Engineer: The target is ribonuclease H: MKKVSIYTDGACSGNPGDGGWGAILIYGNHEKEVSGFEKDTTNNRMELVAAINALKMLKEPCEVDLYSDSAYLVNGFLQNWVEKWKKNGWKTSNKEEVKNMELWQELDRLSNIHKIRWIKVKGHSDNEYNNRCDKLATDEIKKNSKK

The starting nanobody is: QVQLVESGGGLVQPGGSLRLSCAASGSNVSINTMGWYRQAPGKQRELVAHIFALGGTNYADSVKGRFTISRDNAKNTVYLQMNSLKPEDTAVYYCNEVTWSLPPTPGSDVSDYDSWGQGTQVTVSS

This is the structural model for those sequences.
Amino acid sequence: MKKVSIYTDGACSGNPGDGGWGAILIYGNHEKEVSGFEKDTTNNRMELVAAINALKMLKEPCEVDLYSDSAYLVNGFLQNWVEKWKKNGWKTSNKEEVKNMELWQELDRLSNIHKIRWIKVKGHSDNEYNNRCDKLATDEIKKNSKK
Amino acid sequence: QVQLVESGGGLVQPGGSLRLSCAASGSNVSINTMGWYRQAPGKQRELVAHIFALGGTNYADSVKGRFTISRDNAKNTVYLQMNSLKPEDTAVYYCNEVTWSLPPTPGSDVSDYDSWGQGTQVTVSS
């Protein structure tokens, strides 16, 4: 399998509000940037959307190191939230439907295609790729909110 | 095998409108990120718009506010509504899946081996 590094970030001007997301995919010395905008959304939703859209860029199964500053995204896999939700019919401890259920289900499907390591990074740090993803996401909000 | 057929181009006056269609077979436009691209003579092919599988869109700055990308999942078709057309929009327009083609090894050069259809010519002229 080809090995790819992916950095993702989501942003939202409110919660809810205008949202943006950005991702950078890296393979050797090759880089690919992708970003998007979504109205009436949340920061957590944008974090999931960024990861999903980045992974969908891959045309074949890959070994993926996925870097995110979102504890929400990363802990879904590192703390086995997704595994627990699959066992209990996608319900919280209060018997309510898991928030963003369809996005989590899509991430689960993608994690069965690709071999993914979920890596937590510190947000707003000296990590150049994470900072570039943040800029991609916030620029999407700026470009689309001026209308 | 994926086949994408662009249609709806033509000659139009400045300020006019056209709607381009991209009929897909062998690919499901509802689960893939789809894009419209354009290439003017002597220029590089450039992105015009994306429509993402989960909803959401992205536009080149030069077309934002004038062009709208959409899809009809039942017809497996992607559209580009082009309004307030300018001479600078004159180009061959192509649709394709938005994916990243990885070279065989990390040190290999990126190849532009993604297949492209014939495209549809849009000419904006008085």
């Amino acid at each position: 399998m080809k090995k790819v590094s992916i950095y993702t970030d989501g942003a939202c001007s409110g919660n809810p509000g205008d949202g943006g997301w950005g991702a950078i995919l890296i393979y050797g010395n090759h880089e690919k940037e992708v970003s998007g905008f979504e109205k009436d959304t949340t920061n957590n939703r944008m974090e999931l959307v960024a990861a999903i859209n980045a992974l969908k860029m891959l045309k074949e199964p890959c070994e993926v190191d996925l870097y995110s500053d979102s504890a929400y995204l990363v802990n879904g896999f590192l703390q086995n939230w997704v595994e627990k939700w699959k066992k209990n019919g996608w319900k919280t401890s209060n018997k309510e439907e898991v928030k963003n259920m369809e996005l989590w289900q899509e991430l689960d499907r993608l994690s069965n295609i690709h071999k993914i390591r979920w890596i937590k990074v510190k947000g707003h740090s000296d990590n150049e790729y994470n900072n570039r993803c943040d800029k991609l996401a916030t620029d999407e909000i700026k470009k689309n909110s001026k209308k | 095998q994926v086949q994408l057929v662009e249609s709806g181009g033509g000659l139009v006056q400045p300020g006019g409108s056209l709607r381009l269609s991209c009929a897909a077979s062998g690919s499901n436009v509802s689960i893939n990120t789809m894009g419209w691209y354009r290439q003017a003579p002597g220029k590089q092919r450039e992105l015009v718009a994306h429509i993402f599988a989960l909803g959401g869109t992205n536009y080149a700055d030069s077309v934002k506010g004038r062009f709208t990308i959409s899809r009809d999942n039942a017809k497996n078709t992607v559209y580009l509504q082009m309004n307030s057309l300018k001479p600078e929009d004159t180009a061959v327009y192509y649709c394709n899946e938005v994916t990243w083609s990885l070279p065989p090894t990390p040190g290999s050069d990126v190849s532009d081996y993604d297949s492209w259809g014939q495209g549809t010519q849009v000419t904006v002229s008085s």

Every structure and effect here is a computer prediction, with no lab measurement behind it.

Numbering sequentially along each chain, the first candidate is P104K, in the binder's CDR3, where the proline only grazes target K2 and Y27. Any binding penalty?

Analyst: None is predicted, and no bonus either. The lysine's backbone hydrogen-bonds to target Y27, apparently to little effect, so the proline stays.

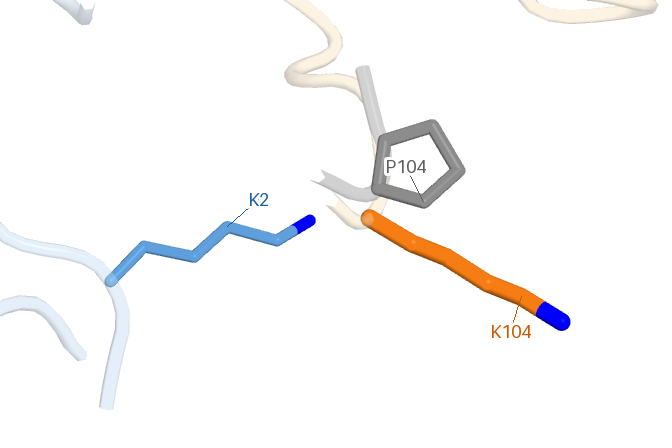
P104K beside target K2, with the old side chain gray, the new one orange and the target blue. These views use one predicted model apiece and draw its polar contacts as dashes; the text goes by what most predictions agree on, which may be fewer bonds.

Engineer: Binder D109, also in CDR3, just brushes target H30. Claim: D109N and the starting design bind about equally. True or false?

Analyst: True, as modelled. The asparagine makes no lasting target contact, suggesting that the negative charge contributes little. The substitution is dropped.

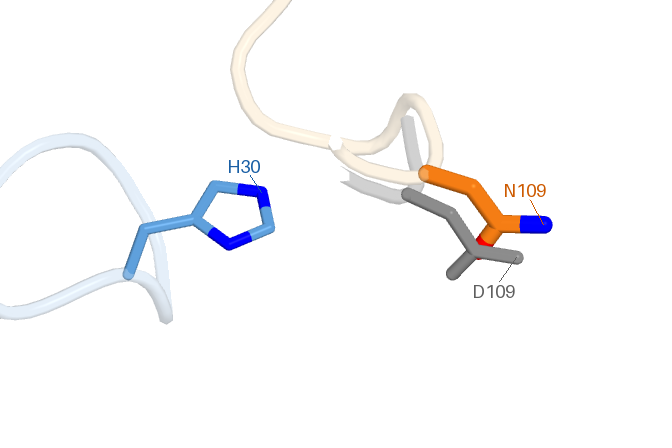
D109N beside target H30.

Engineer: D109E keeps that charge and lengthens the side chain that brushes target H30. Would this candidate lose grip?

Analyst: No, its predicted grip stays about the same. Glutamate still only skims H30, so the extra reach seems to find nothing useful. D109 stays.

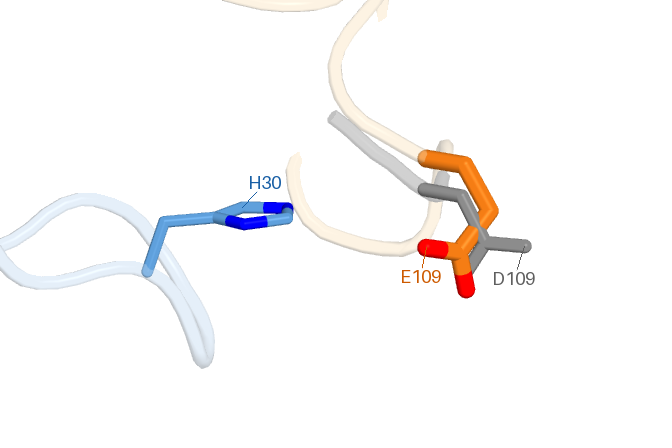
D109E beside target H30.

Engineer: In CDR3, binder L102 rests against target K2 and Y27, and its backbone hydrogen-bonds to K2. Would L102K tighten or loosen the grip?

Analyst: Loosen it greatly, by prediction, so it is rejected. There is no reliable bound arrangement to read contacts from. A positive charge may be unwelcome beside target K2, where leucine offered a nonpolar surface.

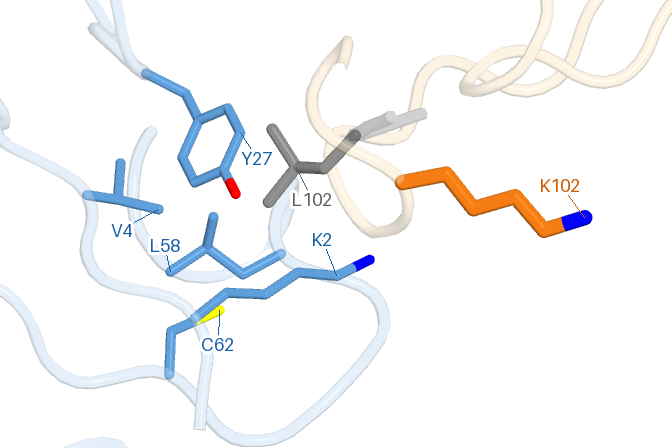
L102K with target K2, V4, Y27, L58 and C62.

Engineer: Next door, binder P103 lies against target Y27 and H30, with backbone hydrogen bonds to K2 and Y27. Any binding penalty from P103W?

Analyst: Yes, a large predicted penalty, and the candidate cannot be placed on the target with confidence. Proline's ring may hold the loop in shape, or tryptophan may simply be too bulky. P103 stays.

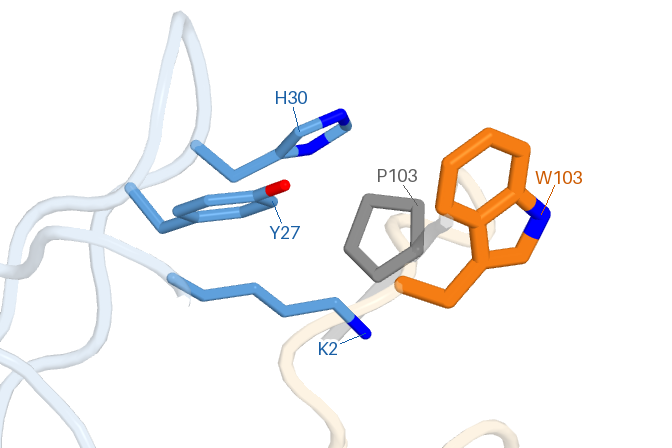
P103W with target K2, Y27 and H30.

Engineer: L102N puts a neutral amide in place of the leucine lying against target K2 and Y27. Claim: this candidate and the starting design bind about equally. True or false?

Analyst: False; it is predicted to bind far worse, and its placement is too uncertain to assign contacts. Charge alone therefore can't explain both L102 results, and this site may dislike polar side chains. The starting design remains the best design so far.

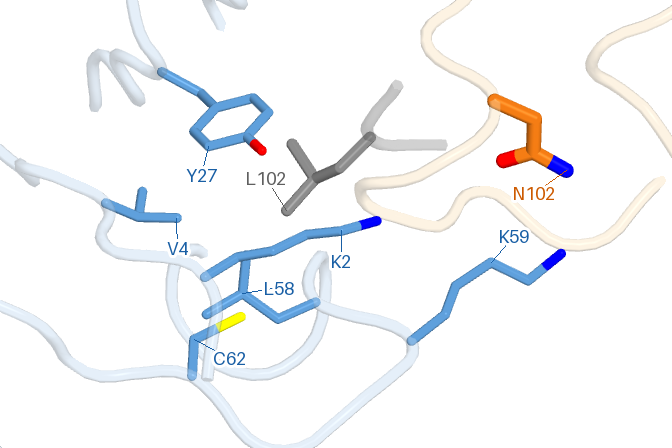
L102N laid onto the earlier design's pose, with target K2, V4, Y27, L58, K59 and C62.

Engineer: Binder W100, in CDR3, nestles among target L25, I26, Y27, H30, E31, K32 and M57, and shares a backbone-to-backbone hydrogen bond with M57. If W100F were made, would it lose grip?

Analyst: No, its predicted grip would tighten greatly. Phenylalanine keeps all those contacts and adds target V4 and L58, so the smaller ring probably fits this largely nonpolar pocket better. Elsewhere, binder E97 gains a salt bridge to target K59 and binder L102 reaches target E60, while binder S108 loses its backbone hydrogen bond to H30. W100F is carried forward.

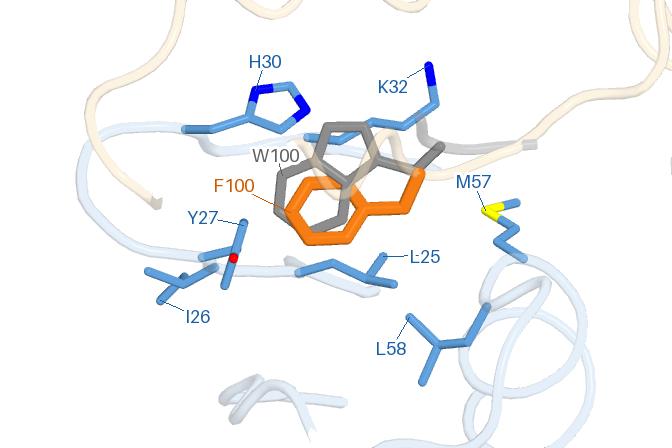
W100F among target L25, I26, Y27, H30, K32, M57 and L58.

Engineer: In CDR2 of that design, G56 makes only glancing contact with target F37. Would G56S tighten or loosen the grip?

Analyst: Tighten it, in the prediction. Serine hydrogen-bonds to target W21 and E38 and sits against both and G36, plausibly because its small polar side chain reaches partners that glycine cannot. Binder N58 trades a hydrogen bond to the backbone of target S35 for another to that residue, and binder Y59 gains a backbone hydrogen bond to target K143. G56S is kept.

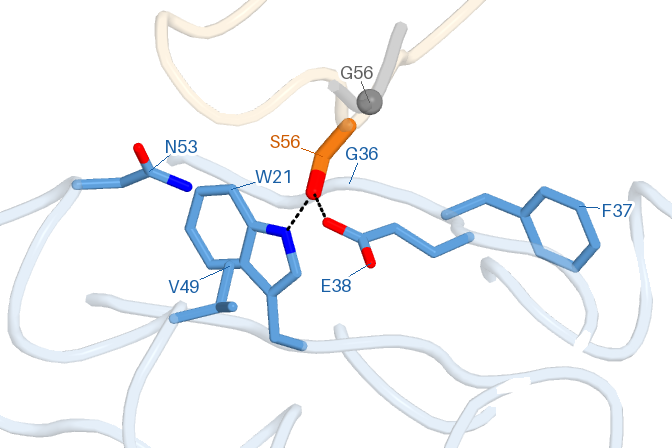
G56S with target W21, G36, F37, E38, V49 and N53.

Engineer: Binder L102 now touches target E60 as well as K2 and Y27. Any binding penalty from L102V?

Analyst: Yes, a penalty is predicted. Valine keeps the K2 and Y27 contacts, including the backbone hydrogen bond, but misses E60. Its branching close to the backbone may suit this loop poorly. The best design so far remains G56S/W100F.

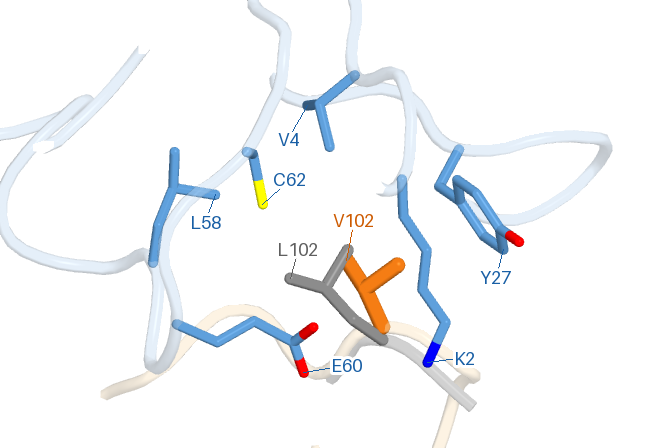
L102V with target K2, V4, Y27, L58, E60 and C62.

Engineer: Binder L54, in CDR2, leans on V49, I52 and L103 in the target's helices. Claim: the L54F candidate and the best design so far bind about equally. True or false?

Analyst: False; it is expected to bind better. Phenylalanine leaves target V49, keeps I52 and L103, reaches E102 and E106, and makes a backbone hydrogen bond to R45. The broader ring may cover these helices more fully. Binder A53 also gains a backbone hydrogen bond to target N53, though binder S56 no longer rests against target E38 and binder D61 loses a salt bridge to target K143. L54F is carried forward.

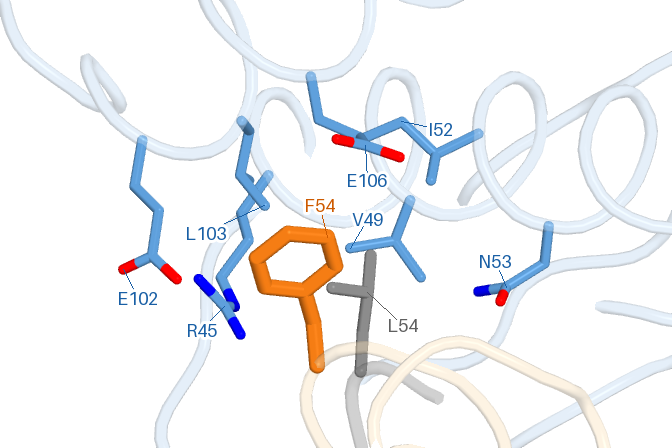
L54F with target R45, V49, I52, N53, E102, L103 and E106.

Engineer: Binder E97, in CDR3, forms that salt bridge with target K59. If E97Y were made, would it lose grip?

Analyst: No, the computed grip is about the same. Tyrosine finds no consistent partner on the target, which suggests the salt bridge is dispensable. With nothing gained, E97 stays.

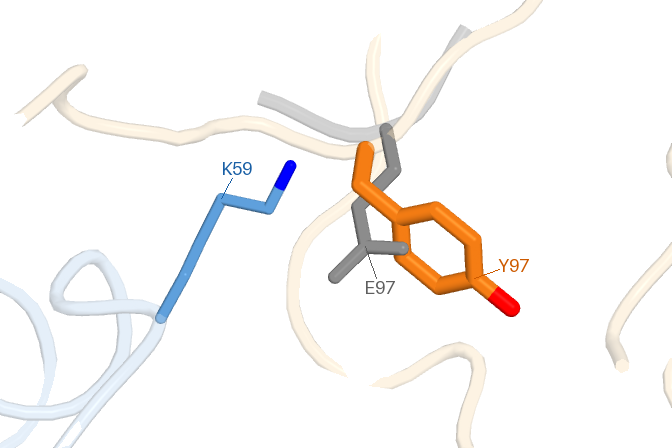
E97Y beside target K59.

Engineer: Binder F100 fills the pocket that includes target V4, L25, Y27, K32, M57 and L58. Would F100D tighten or loosen the grip?

Analyst: Loosen it sharply, according to the prediction. Aspartate contacts only K32, forming a salt bridge, and the binder shifts. Binder S101 and P104 now meet target K59 and H30 respectively, but binder E97 loses its salt bridge and L102 no longer lies against target K2 and E60. A charge pair apparently cannot replace a buried aromatic ring, so F100 stays.

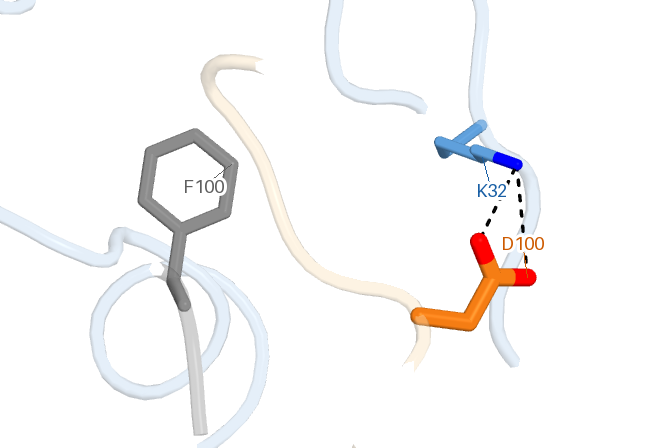
F100D beside target K32, with the old binder laid onto the new pose.

Engineer: Binder S101, in CDR3, lightly brushes target Y27 and H30. Any binding penalty from S101G?

Analyst: Neither a penalty nor a bonus is predicted. Glycine brushes the same residues, so the serine hydroxyl seems to add little. The substitution is not kept.

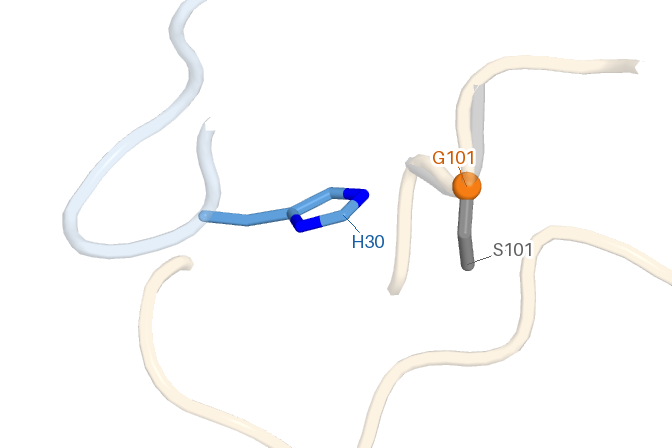
S101G beside target H30.

Engineer: S101V puts a branched, nonpolar side chain at that same light contact with target Y27 and H30. Claim: it binds about as well as the best design so far. True or false?

Analyst: True, by prediction. Valine holds no stable target contact, consistent with a side chain that lies outside the main interface. S101 stays.

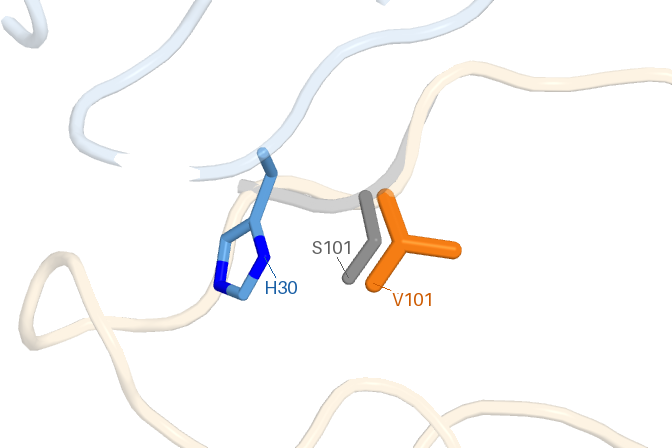
S101V beside target H30.

Engineer: L102G removes the side chain touching target K2, Y27 and E60, at a residue whose backbone hydrogen-bonds to K2. Would that candidate lose grip?

Analyst: No, its modelled grip stays about the same, and leucine is retained. Glycine only grazes K2 and Y27, while binder P103 loses its backbone hydrogen bond to Y27 and binder P106 no longer rests on that residue. The contacts don't explain why glycine is tolerated when valine is not. Flexibility may compensate, but the surrounding design differs too: lysine and asparagine enter the starting design, and valine precedes L54F.

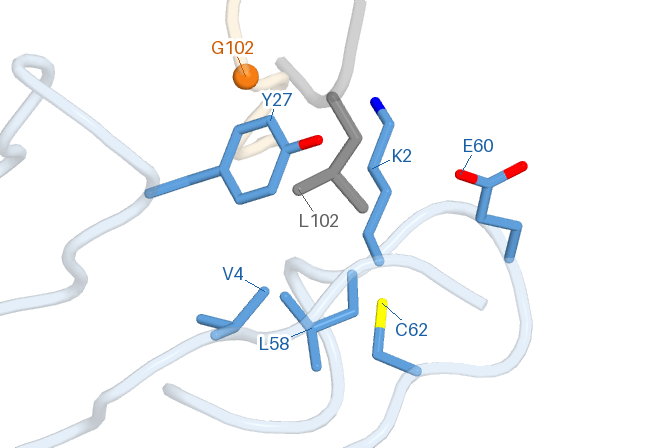
L102G with target K2, V4, Y27, L58, E60 and C62.

Engineer: Which design is best overall?

Analyst: L54F/G56S/W100F, which has a confidently modelled interface and is predicted to bind far better than the start: QVQLVESGGGLVQPGGSLRLSCAASGSNVSINTMGWYRQAPGKQRELVAHIFAFGSTNYADSVKGRFTISRDNAKNTVYLQMNSLKPEDTAVYYCNEVTFSLPPTPGSDVSDYDSWGQGTQVTVSS

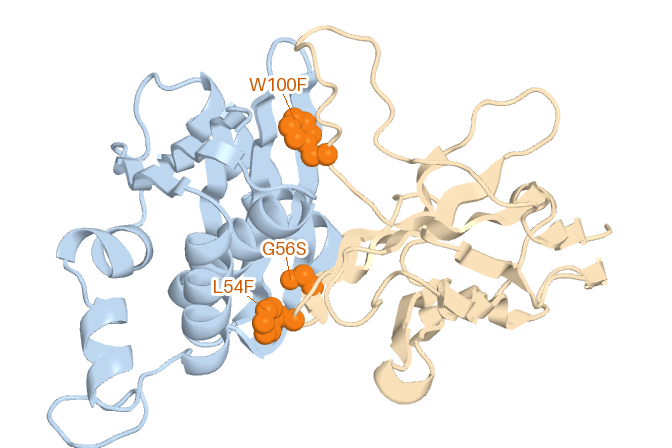
The final complex, with the target pale blue, the binder pale orange and the side chains of L54F/G56S/W100F as orange spheres.

Engineer: What does this target want from a binder?

Analyst: The predictions favor aromatic anchors in both CDR3 and CDR2. At binder position 100, phenylalanine suits the pocket around target L25, Y27, M57 and L58 much better than tryptophan does. At 54, phenylalanine is preferred to leucine against the helices bearing target I52 and L103. At 56, a small, polar serine that hydrogen-bonds to target W21 is preferred to glycine.

They also favor keeping binder P103 and L102 beside target Y27 and K2, although glycine at 102 is tolerated in the final design. The choices to avoid are aspartate at 100, tryptophan at 103, and lysine, asparagine or valine at 102. The substitutions tried at binder 97, 101, 104 and 109 leave predicted binding about the same, even where they add a hydrogen bond or remove a salt bridge.